Substitutions in a minibinder against 6-phosphogluconolactonase

The binder covered a largely hydrophobic surface of strands and connecting loops near the C-terminal end of the target, a 6-phosphogluconolactonase sequence from Enterobacterales that may represent only part of the enzyme. Nothing was measured: all structures were predicted, and the effect of each substitution was inferred from a computed assessment of the interface.

Target sequence: MRAPPYGVSSGGQYAYLVNELDSTVSVLKLTPQGAETVQTLDMMPDDFNDTRWAADIHLTPDGRFLYACDRTSSTITVFSVSADGAALTIEGYQPTETQPRGFNIDGEGRFVIAAGQKSHHIEVYAISQQNGLLTPLNRYAVGQGPMWVTLYSPDVA

Starting binder, 65 residues: VRRRKPDVVLINPPKENIEEIRRFLEGLGFLVGEIPDDVSDEEAERLAREFMRRHGYPARPRRSR

The two are predicted to dock like this:
């Protein structure tokens, strides 16, 4: 809520920022002098014509896949990350719980857990280790307006 | 050697099927905790820290935001 959502590449040379008001994702090259935007991608499909309202962004621990969600579309956009971290490619779009304000990735990069603010459900996905696409495993009704998907992952290389 | 402690999922529980959710998430390797849905964000954070401390984790859970 205070800092904009971002991820940092495994080598620390790039940051990935979701822009909430236009649902774009920016790749920033990090140097001692600051950050330089080297790519910005529209995270929404070409036929999306509604209000853009991105919310969250997360990178897998190995740095190969990046996920960002948009609350209006109720989708998670799946990106692959180039080996050096400099470039993103959209692999697909995953429909998810209504108005996904937050999701998270487990510390080993195997699962995404997303919560729908308007659906009152969580949904769990398996992450394809080949291309990052998500496969729904199960969804469950939870308490009103679930915003509590807190993941603790110990600091581990 | 470090044994990796499981990732922790804290959820506001459903009224009827919490054991199904718990069994599923624990089968995936998570430690599952419950935070009441009728408390303030500040109280929820305190309860989360207490849960983590009780299970031998550092007291600062990473929240999805």
């Amino acid at each position: 809520m205070r800092a904009p959502p971002y991820g940092v590449s495994s080598g620390g040379q790039y940051a990935y920022l979701v822009n909430e008001l236009d649902s774009t994702v920016s790749v920033l090259k990090l140097t001692p002098q600051g950050a330089e935007t080297v790519q910005t991608l529209d995270m929404m499909p070409d036929d999306f014509n509604d209000t853009r309202w991105a919310a969250d962004i997360h990178l897998t621990p190995d740095g190969r896949f990046l996920y960002a969600c948009d609350r209006t579309s109720s989708t998670i956009t799946v990106f692959s990350v180039s080996a050096d971290g400099a470039a993103l490619t959209i692999e697909g779009y995953q429909p998810t719980e209504t108005q996904p304000r937050g999701f998270n990735i487990d510390g080993e990069g195997r699962f995404v857990i997303a919560a729908g603010q308007k659906s009152h459900h969580i949904e769990v996905y398996a992450i394809s280790q080949q291309n990052g696409l998500l496969t729904p495993l199960n969804r469950y009704a939870v308490g009103q307006g679930p915003m509590w998907v807190t993941l603790y992952s110990p600091d581990v290389a | 050697v470090r044994r990796r402690k499981p990732d922790v999922v804290l959820i506001n529980p459903p009224k009827e099927n919490i054991e199904e959710i718990r069994r599923f998430l624990e089968g995936l390797g998570f430690l599952v905790g419950e935070i009441p849905d009728d408390v303030s964000d500040e109280e929820a954070e305190r309860l989360a820290r207490e849960f983590m401390r009780r299970h031998g984790y550092p007291a600062r859970p990473r929240r999805s935001r």

In the starting model, the binder's first strand made backbone hydrogen bonds with target Thr150 and Tyr152, and its second strand with target Val149 and Leu151. Its first helix lay across target Phe111, Val124 and Tyr140, and its second helix over target Trp148 and Tyr152. A script chose each design's substitutions and applied them to the template, meaning the best binder up to that point.

1. The substitution p.Asp7Met replaced a loop aspartate that hydrogen-bonded to target Ser153 and the Gly107 backbone, close to the like-charged target Asp106. Once it was introduced, the binder became a weaker one in the prediction, and the template was kept. No reliable pose emerged. Methionine's side chain cannot make those hydrogen bonds, and their loss probably outweighed any relief from charge repulsion.

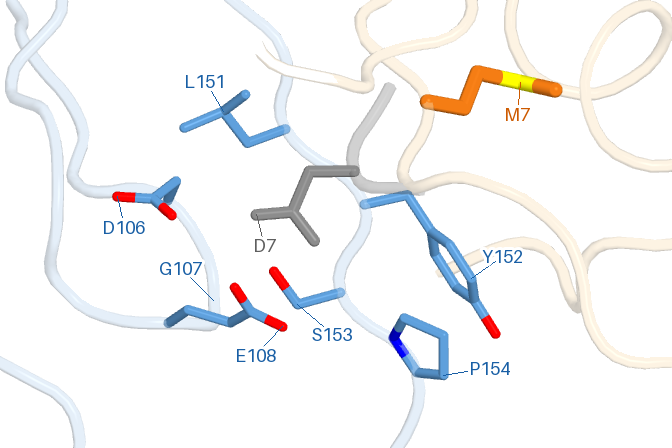
p.Asp7Met on the template's pose near target Asp106, Gly107 and Ser153, with the old side chain gray, the new one orange and target residues blue. In every panel, a dashed line is a polar contact in that particular model; the text counts only contacts that most of the models share.

2. This design combined p.Pro6Val, at a loop proline that grazed target Tyr152, with p.Asp7His, at the same hydrogen-bonding aspartate. Swapped into the template, the pair impaired predicted binding and was dropped. The binder could not be placed with confidence. A second setback at position 7 suggested that the small carboxylate suited this spot, although losing the proline's rigidity may have contributed.

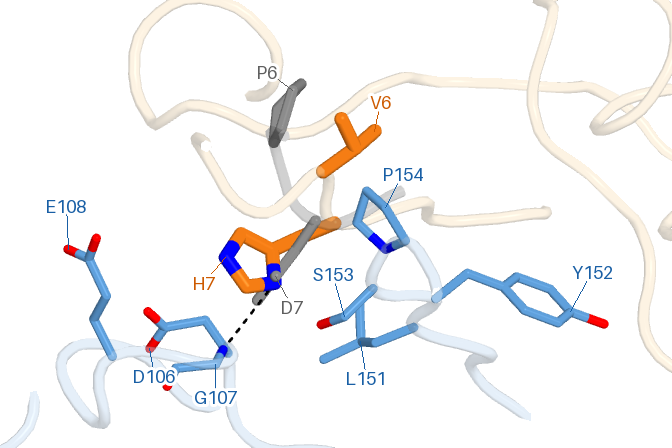
p.Pro6Val and p.Asp7His beside target Asp106, Gly107, Tyr152 and Ser153.

3. In the second helix, p.Asp41Glu lengthened an acidic side chain that only brushed target Trp148. It seemed to leave computed affinity about where it was, so the template stood. Binder Glu41 had no consistent target contact, and binder Pro14 came away from target Val142. Keeping the charge at such a peripheral site presumably changed little.

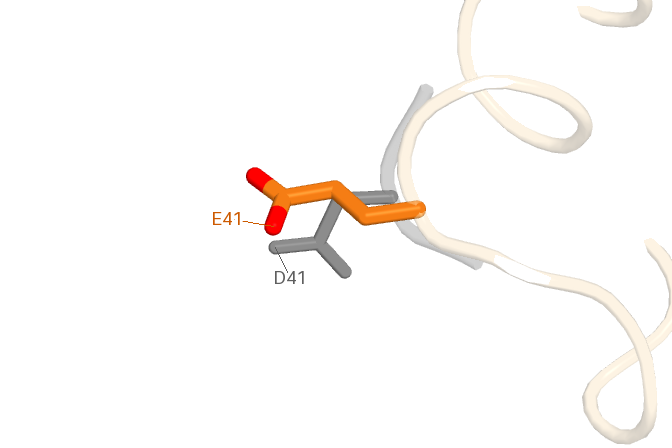
p.Asp41Glu, with no target residue near enough to be drawn.

4. The substitutions p.Phe30Ser and p.Arg60Pro altered two loops. Binder Phe30 had nestled against target Asp106, Phe111, Ile113 and Leu151, while binder Arg60 scarcely reached target Tyr152. In this variant the modelled association was weaker than in the template, which was retained. No dependable pose was found. Removing an aromatic ring from a mostly hydrophobic patch was the likelier cause, but proline could also have distorted the backbone.

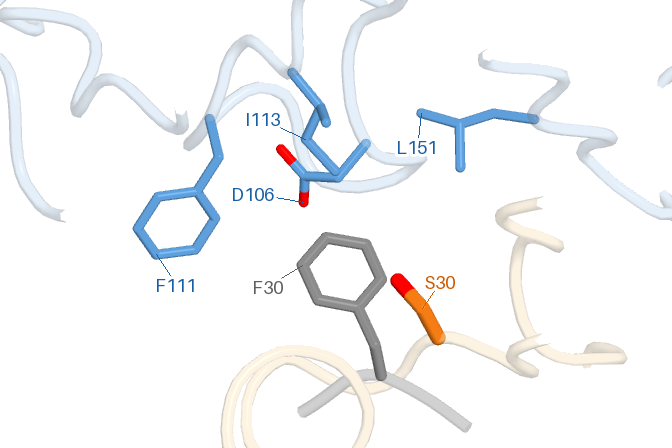
p.Phe30Ser among target Asp106, Phe111, Ile113 and Leu151.

5. At the binder's tail, p.Arg63Lys changed a residue in marginal contact with target Asn104, Trp148 and Val149, and p.Arg65Tyr removed a positive charge near target Arg101. According to the prediction, this variant bound much as the template did, and it was not kept. Neither new side chain engaged the target steadily. The backbone bond to target Gly143 passed from binder Asn12 to Pro13, and contact with target Val142 from binder Pro14 to Lys15. Removing the like charge brought no evident net benefit.

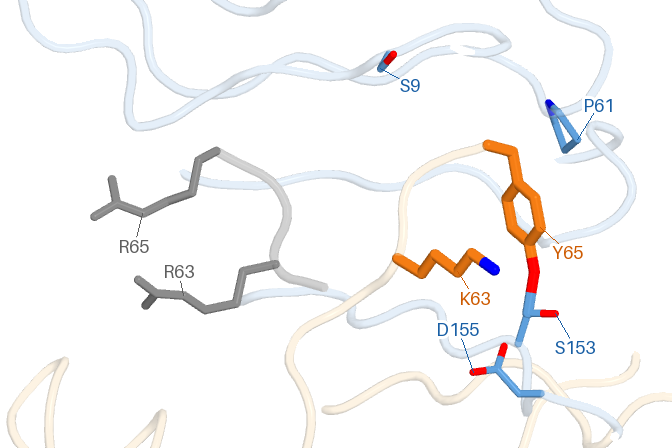
p.Arg63Lys and p.Arg65Tyr in the variant's pose, with target Ser9, Pro61, Ser153 and Asp155.

6. In the first strand, p.Val9Arg replaced a valine resting on target Leu151. With arginine introduced, the binder was predicted to hold less tightly, and valine stayed. The model gave no trustworthy placement. A long, charged side chain probably fitted poorly where a compact, strand-favoring one had met a hydrophobic surface.

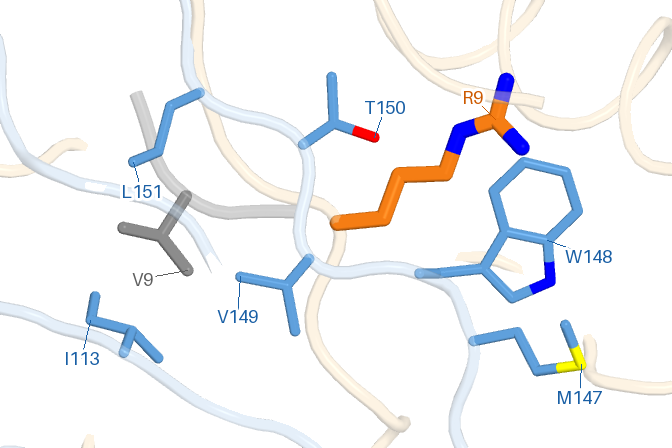
p.Val9Arg on the template's pose, near target Ile113, Val149 and Leu151.

7. The substitution p.Pro14Leu changed a loop proline lying against target Val142. Placed in the template, it greatly boosted predicted binding, and this design became the new template. Leucine kept that contact, while binder Ile11 gained target Ile122 and Val142, and binder Leu10 gained target Tyr152. Binder Asp7 and Val8 stopped packing against target Asp106 and Tyr152, respectively, and binder Asn12 lost its backbone bond to target Gly143. Releasing proline's backbone constraint may have let the neighboring strand seat its hydrophobic side chains better.

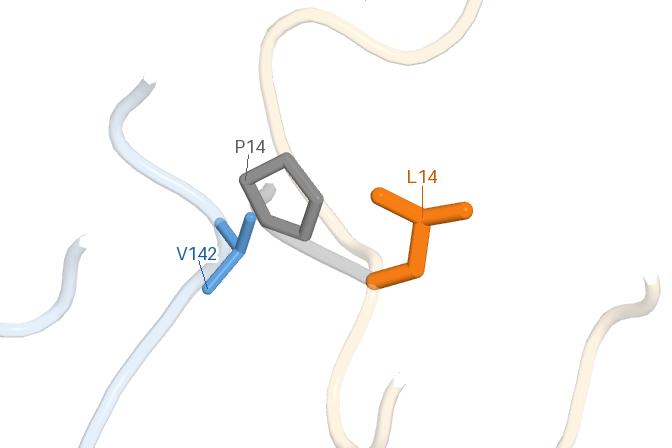
p.Pro14Leu in the variant's pose, beside target Val142.

8. This design paired p.Asn12Asp, at a residue now lying on target Trp148, with p.Pro13Ala, at one against target Gly143, Gln144 and Pro146. Together they appeared to leave predicted affinity essentially unchanged, and the template stood. Binder Asp12 touched target Pro146 and Trp148 and hydrogen-bonded to the backbones of target Met147 and Trp148. Binder Ala13 kept only target Pro146, and binder Ile11 lost target Val142. The new hydrogen bonds and the lost packing may have cancelled out.

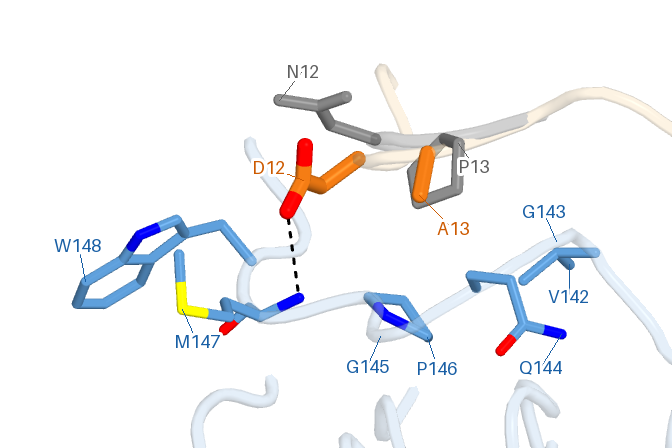
p.Asn12Asp and p.Pro13Ala along target Val142 through Trp148.

9. Here p.Asn12Asp, at the residue on target Trp148, came with p.Glu20Asp, at a first-helix residue on target Tyr140. The variant's computed hold on the target was stronger than the template's, and both substitutions were carried forward. Binder Asp12 only skimmed target Pro146, Met147 and Trp148, while binder Asp20 stayed on target Tyr140. Binder Phe30 picked up target Ile113, and binder Arg63 gained packing and a hydrogen bond with target Tyr152. These distant adjustments might explain the gain, which could not be assigned to either substitution alone.

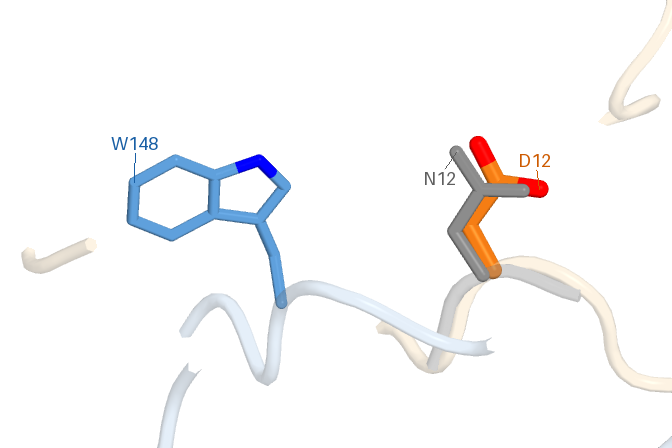
p.Asn12Asp next to target Trp148.

10. The substitution p.Glu34Asp altered a loop residue with no lasting target contact, and p.Pro61Ile a second-strand residue on target Tyr152. The prediction had this variant binding better than the template, which it replaced. Binder Asp34 remained uninvolved, whereas binder Ile61 spanned target Tyr152, Ser153 and Pro154. Binder Arg60 gained a salt bridge and a backbone hydrogen bond with target Asp155, although binder Glu45 lost its hydrogen bond to target Tyr152. Isoleucine suits strands and plausibly extended the pairing, but it was not tested separately.

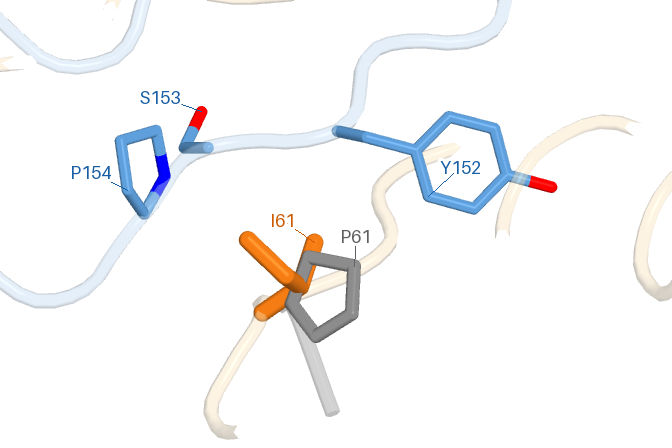
p.Pro61Ile alongside target Tyr152, Ser153 and Pro154.

11. Each helix received a tyrosine: p.Leu28Tyr where leucine leaned on target Phe111, and p.Arg49Tyr where arginine just reached target Tyr152. Once both were introduced, the modelled binder became far weaker, and the design was set aside. It had no credible pose. The bulkier ring may have crowded target Phe111, though the effects of the two tyrosines could not be separated.

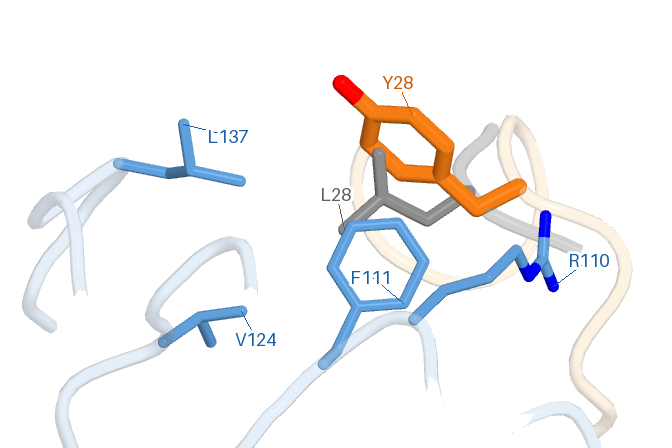
p.Leu28Tyr near target Arg110, Phe111, Val124 and Leu137.

12. This design joined p.Lys5Arg, at a loop residue grazing target Pro154, to p.Ile61Leu, at the residue spanning target Tyr152 to Pro154. Swapped into the template, they impaired computed binding and were not retained. Binder Arg5 brushed target Pro154 and Asp155, binder Leu61 held only target Pro154, and binder Glu45 left target Tyr152. The narrower contact suggested that isoleucine's branching near the backbone fitted better, without excluding a cost from arginine.

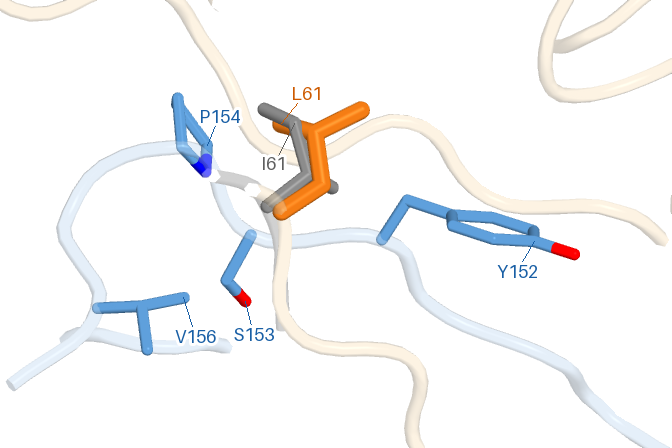
p.Ile61Leu with target Tyr152, Ser153, Pro154 and Val156.

13. Next, p.Lys5Arg was combined with p.Asp12Thr. The old residues had made only light contact, the lysine with target Pro154 and the aspartate with target Pro146, Met147 and Trp148. The pair seemed to leave expected affinity far lower, and the template was kept. The binder shifted, its Arg5 grazing target Ser153 and its Leu14 reaching target Ala141. Binder Thr12 lay on target Gly143 and Gly145, hydrogen-bonding to the backbones of target Gly143 and Pro146. Binder Leu10 lost both target Tyr152 and its backbone bond to target Thr150, and binder Ile11 lost target Ile122. The new loop contacts may have come at the expense of strand pairing.

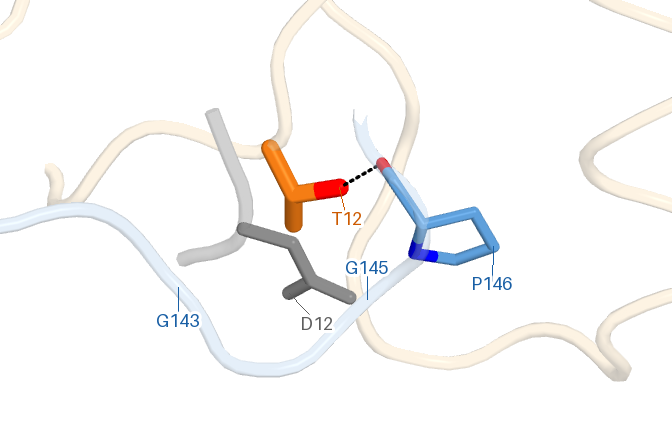
p.Asp12Thr in the variant's pose, with target Gly143, Gly145 and Pro146.

14. The substitution p.Arg4Tyr replaced a loop residue on target Pro154, and p.Ala48Trp a second-helix residue on target Tyr152. In this variant the predicted interaction was weaker than in the template, so neither was adopted. Binder Tyr4 found no stable partner. Binder Trp48 still met target Tyr152, but binder Glu45 and Met52 no longer did. Binder Pro58 also left target Pro154, while binder Val9 gained target Ile113. The large indole may have propped the helix away, with the lost arginine contact possibly adding to the cost.

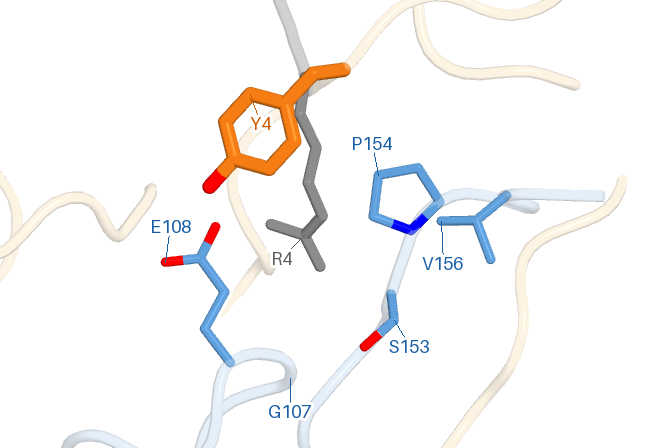
p.Arg4Tyr near target Glu108, Ser153 and Pro154.

15. Both p.Val8Leu and p.Leu10Asn fell in the first strand. Binder Val8 had paired through its backbone with target Tyr152, and binder Leu10 with target Thr150 while also resting on that tyrosine. According to the prediction, the variant bound far worse than the template, and it was discarded. Its position on the target was uncertain. Both replacements favor strands less, and asparagine is polar, so pairing and packing may have suffered together.

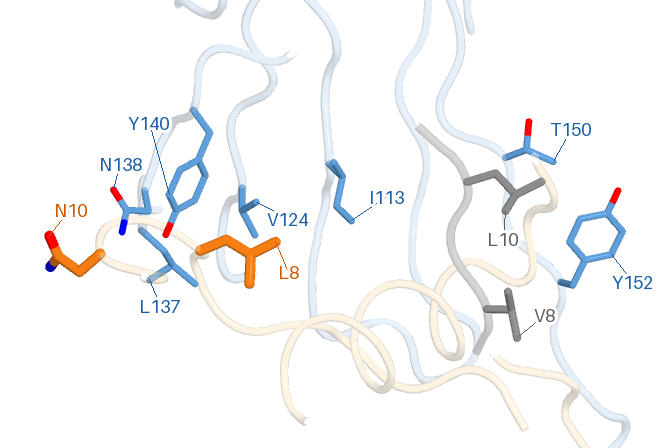
p.Val8Leu and p.Leu10Asn on the template's pose, with target residues including Thr150 and Tyr152.

16. Before the first helix, p.Glu16Asp shortened a loop residue against target Ala141 and Val142, and p.Asn17Ile replaced one hydrogen-bonded to the target Ala141 backbone. With these introduced, the binder was computed to be much weaker, and the template stood. No convincing complex resulted. Isoleucine's side chain cannot supply that hydrogen bond, and aspartate has less reach than glutamate; either could have loosened the loop.

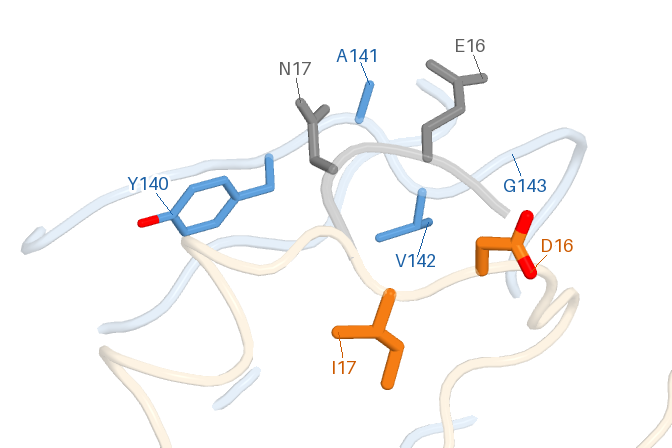
p.Glu16Asp and p.Asn17Ile on the template's pose, beside target Tyr140 through Gly143.

17. The single substitution p.Phe30Gln put a polar amide in place of the ring that met target Asp106, Phe111, Ile113 and Leu151. Made in the template, it severely impaired predicted binding, and phenylalanine was retained. The binder had no well-defined pose. This result isolated position 30 and, in keeping with the earlier serine design, suggested that the patch needed a large nonpolar partner.

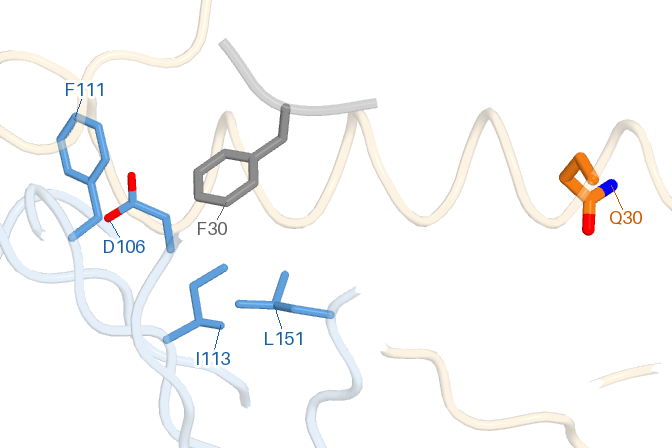
p.Phe30Gln on the template's pose, among target Asp106, Phe111, Ile113 and Leu151.

18. In the second strand, p.Ser64Glu replaced a serine that hydrogen-bonded to target Asn104 through both side chain and backbone, and paired with the target Leu151 backbone. It appeared to leave modelled affinity much lower and was not kept. Glutamate preserved the backbone bonds and lay against target Leu151, but the side-chain hydrogen bond was gone. Binder Glu45, Arg60 and Ile61 lost packing with target Tyr152, Asp155 and Ser153, respectively, though binder Val9 gained target Ile113. The site probably accommodated a small hydroxyl more easily than a long, charged group.

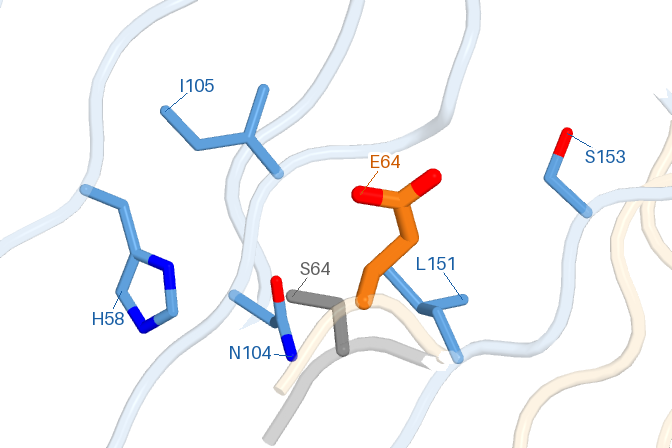
p.Ser64Glu near target His58, Asn104 and Leu151.

The best binder overall was design 10, which carried p.Asn12Asp, p.Pro14Leu, p.Glu20Asp, p.Glu34Asp and p.Pro61Ile. It was predicted to bind far better than the starting binder, with a confidently modelled interface.

Final binder: VRRRKPDVVLIDPLKENIEDIRRFLEGLGFLVGDIPDDVSDEEAERLAREFMRRHGYPARIRRSR

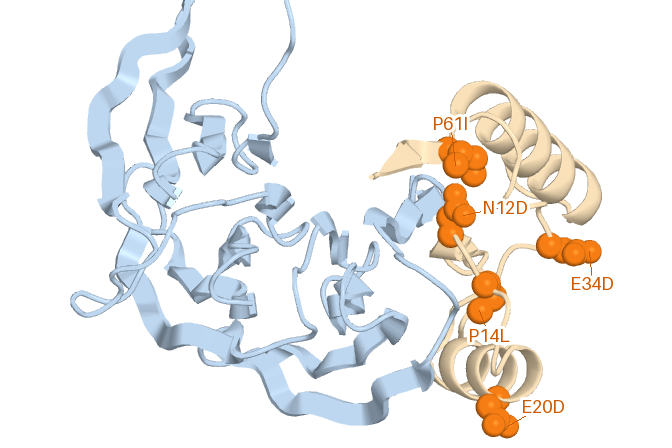
The whole final complex, with the target pale blue, the binder pale orange and side chains that differ from the start shown as orange spheres.

The predictions favored a binder whose two strands paired with the target's C-terminal stretch, from Thr150 to Asp155. That meant hydrophobic, strand-compatible side chains at binder positions 8 to 11 and isoleucine at 61, with binder Arg60 meeting target Asp155. Leucine in place of proline at binder position 14, over target Val142, gave the only gain traceable to a single substitution. Binder Phe30 covered the patch of target Phe111, Ile113 and Leu151, and binder Phe24, never varied, covered the one around target Val124 and Tyr140.

Around this core, the models preferred short hydrogen-bonding side chains: binder Asp7 for target Gly107 and Ser153, binder Ser64 for target Asn104 and, less certainly, binder Asn17 for target Ala141. The aspartates at binder positions 12, 20 and 34 arrived in paired substitutions, so their individual worth remained open. The predictions argued against polar residues at binder position 30 and long, charged ones at 9 or 64. On the weaker evidence of paired substitutions, they also disfavored asparagine at 10, threonine at 12, leucine at 61 and bulky aromatics at 28 or 48.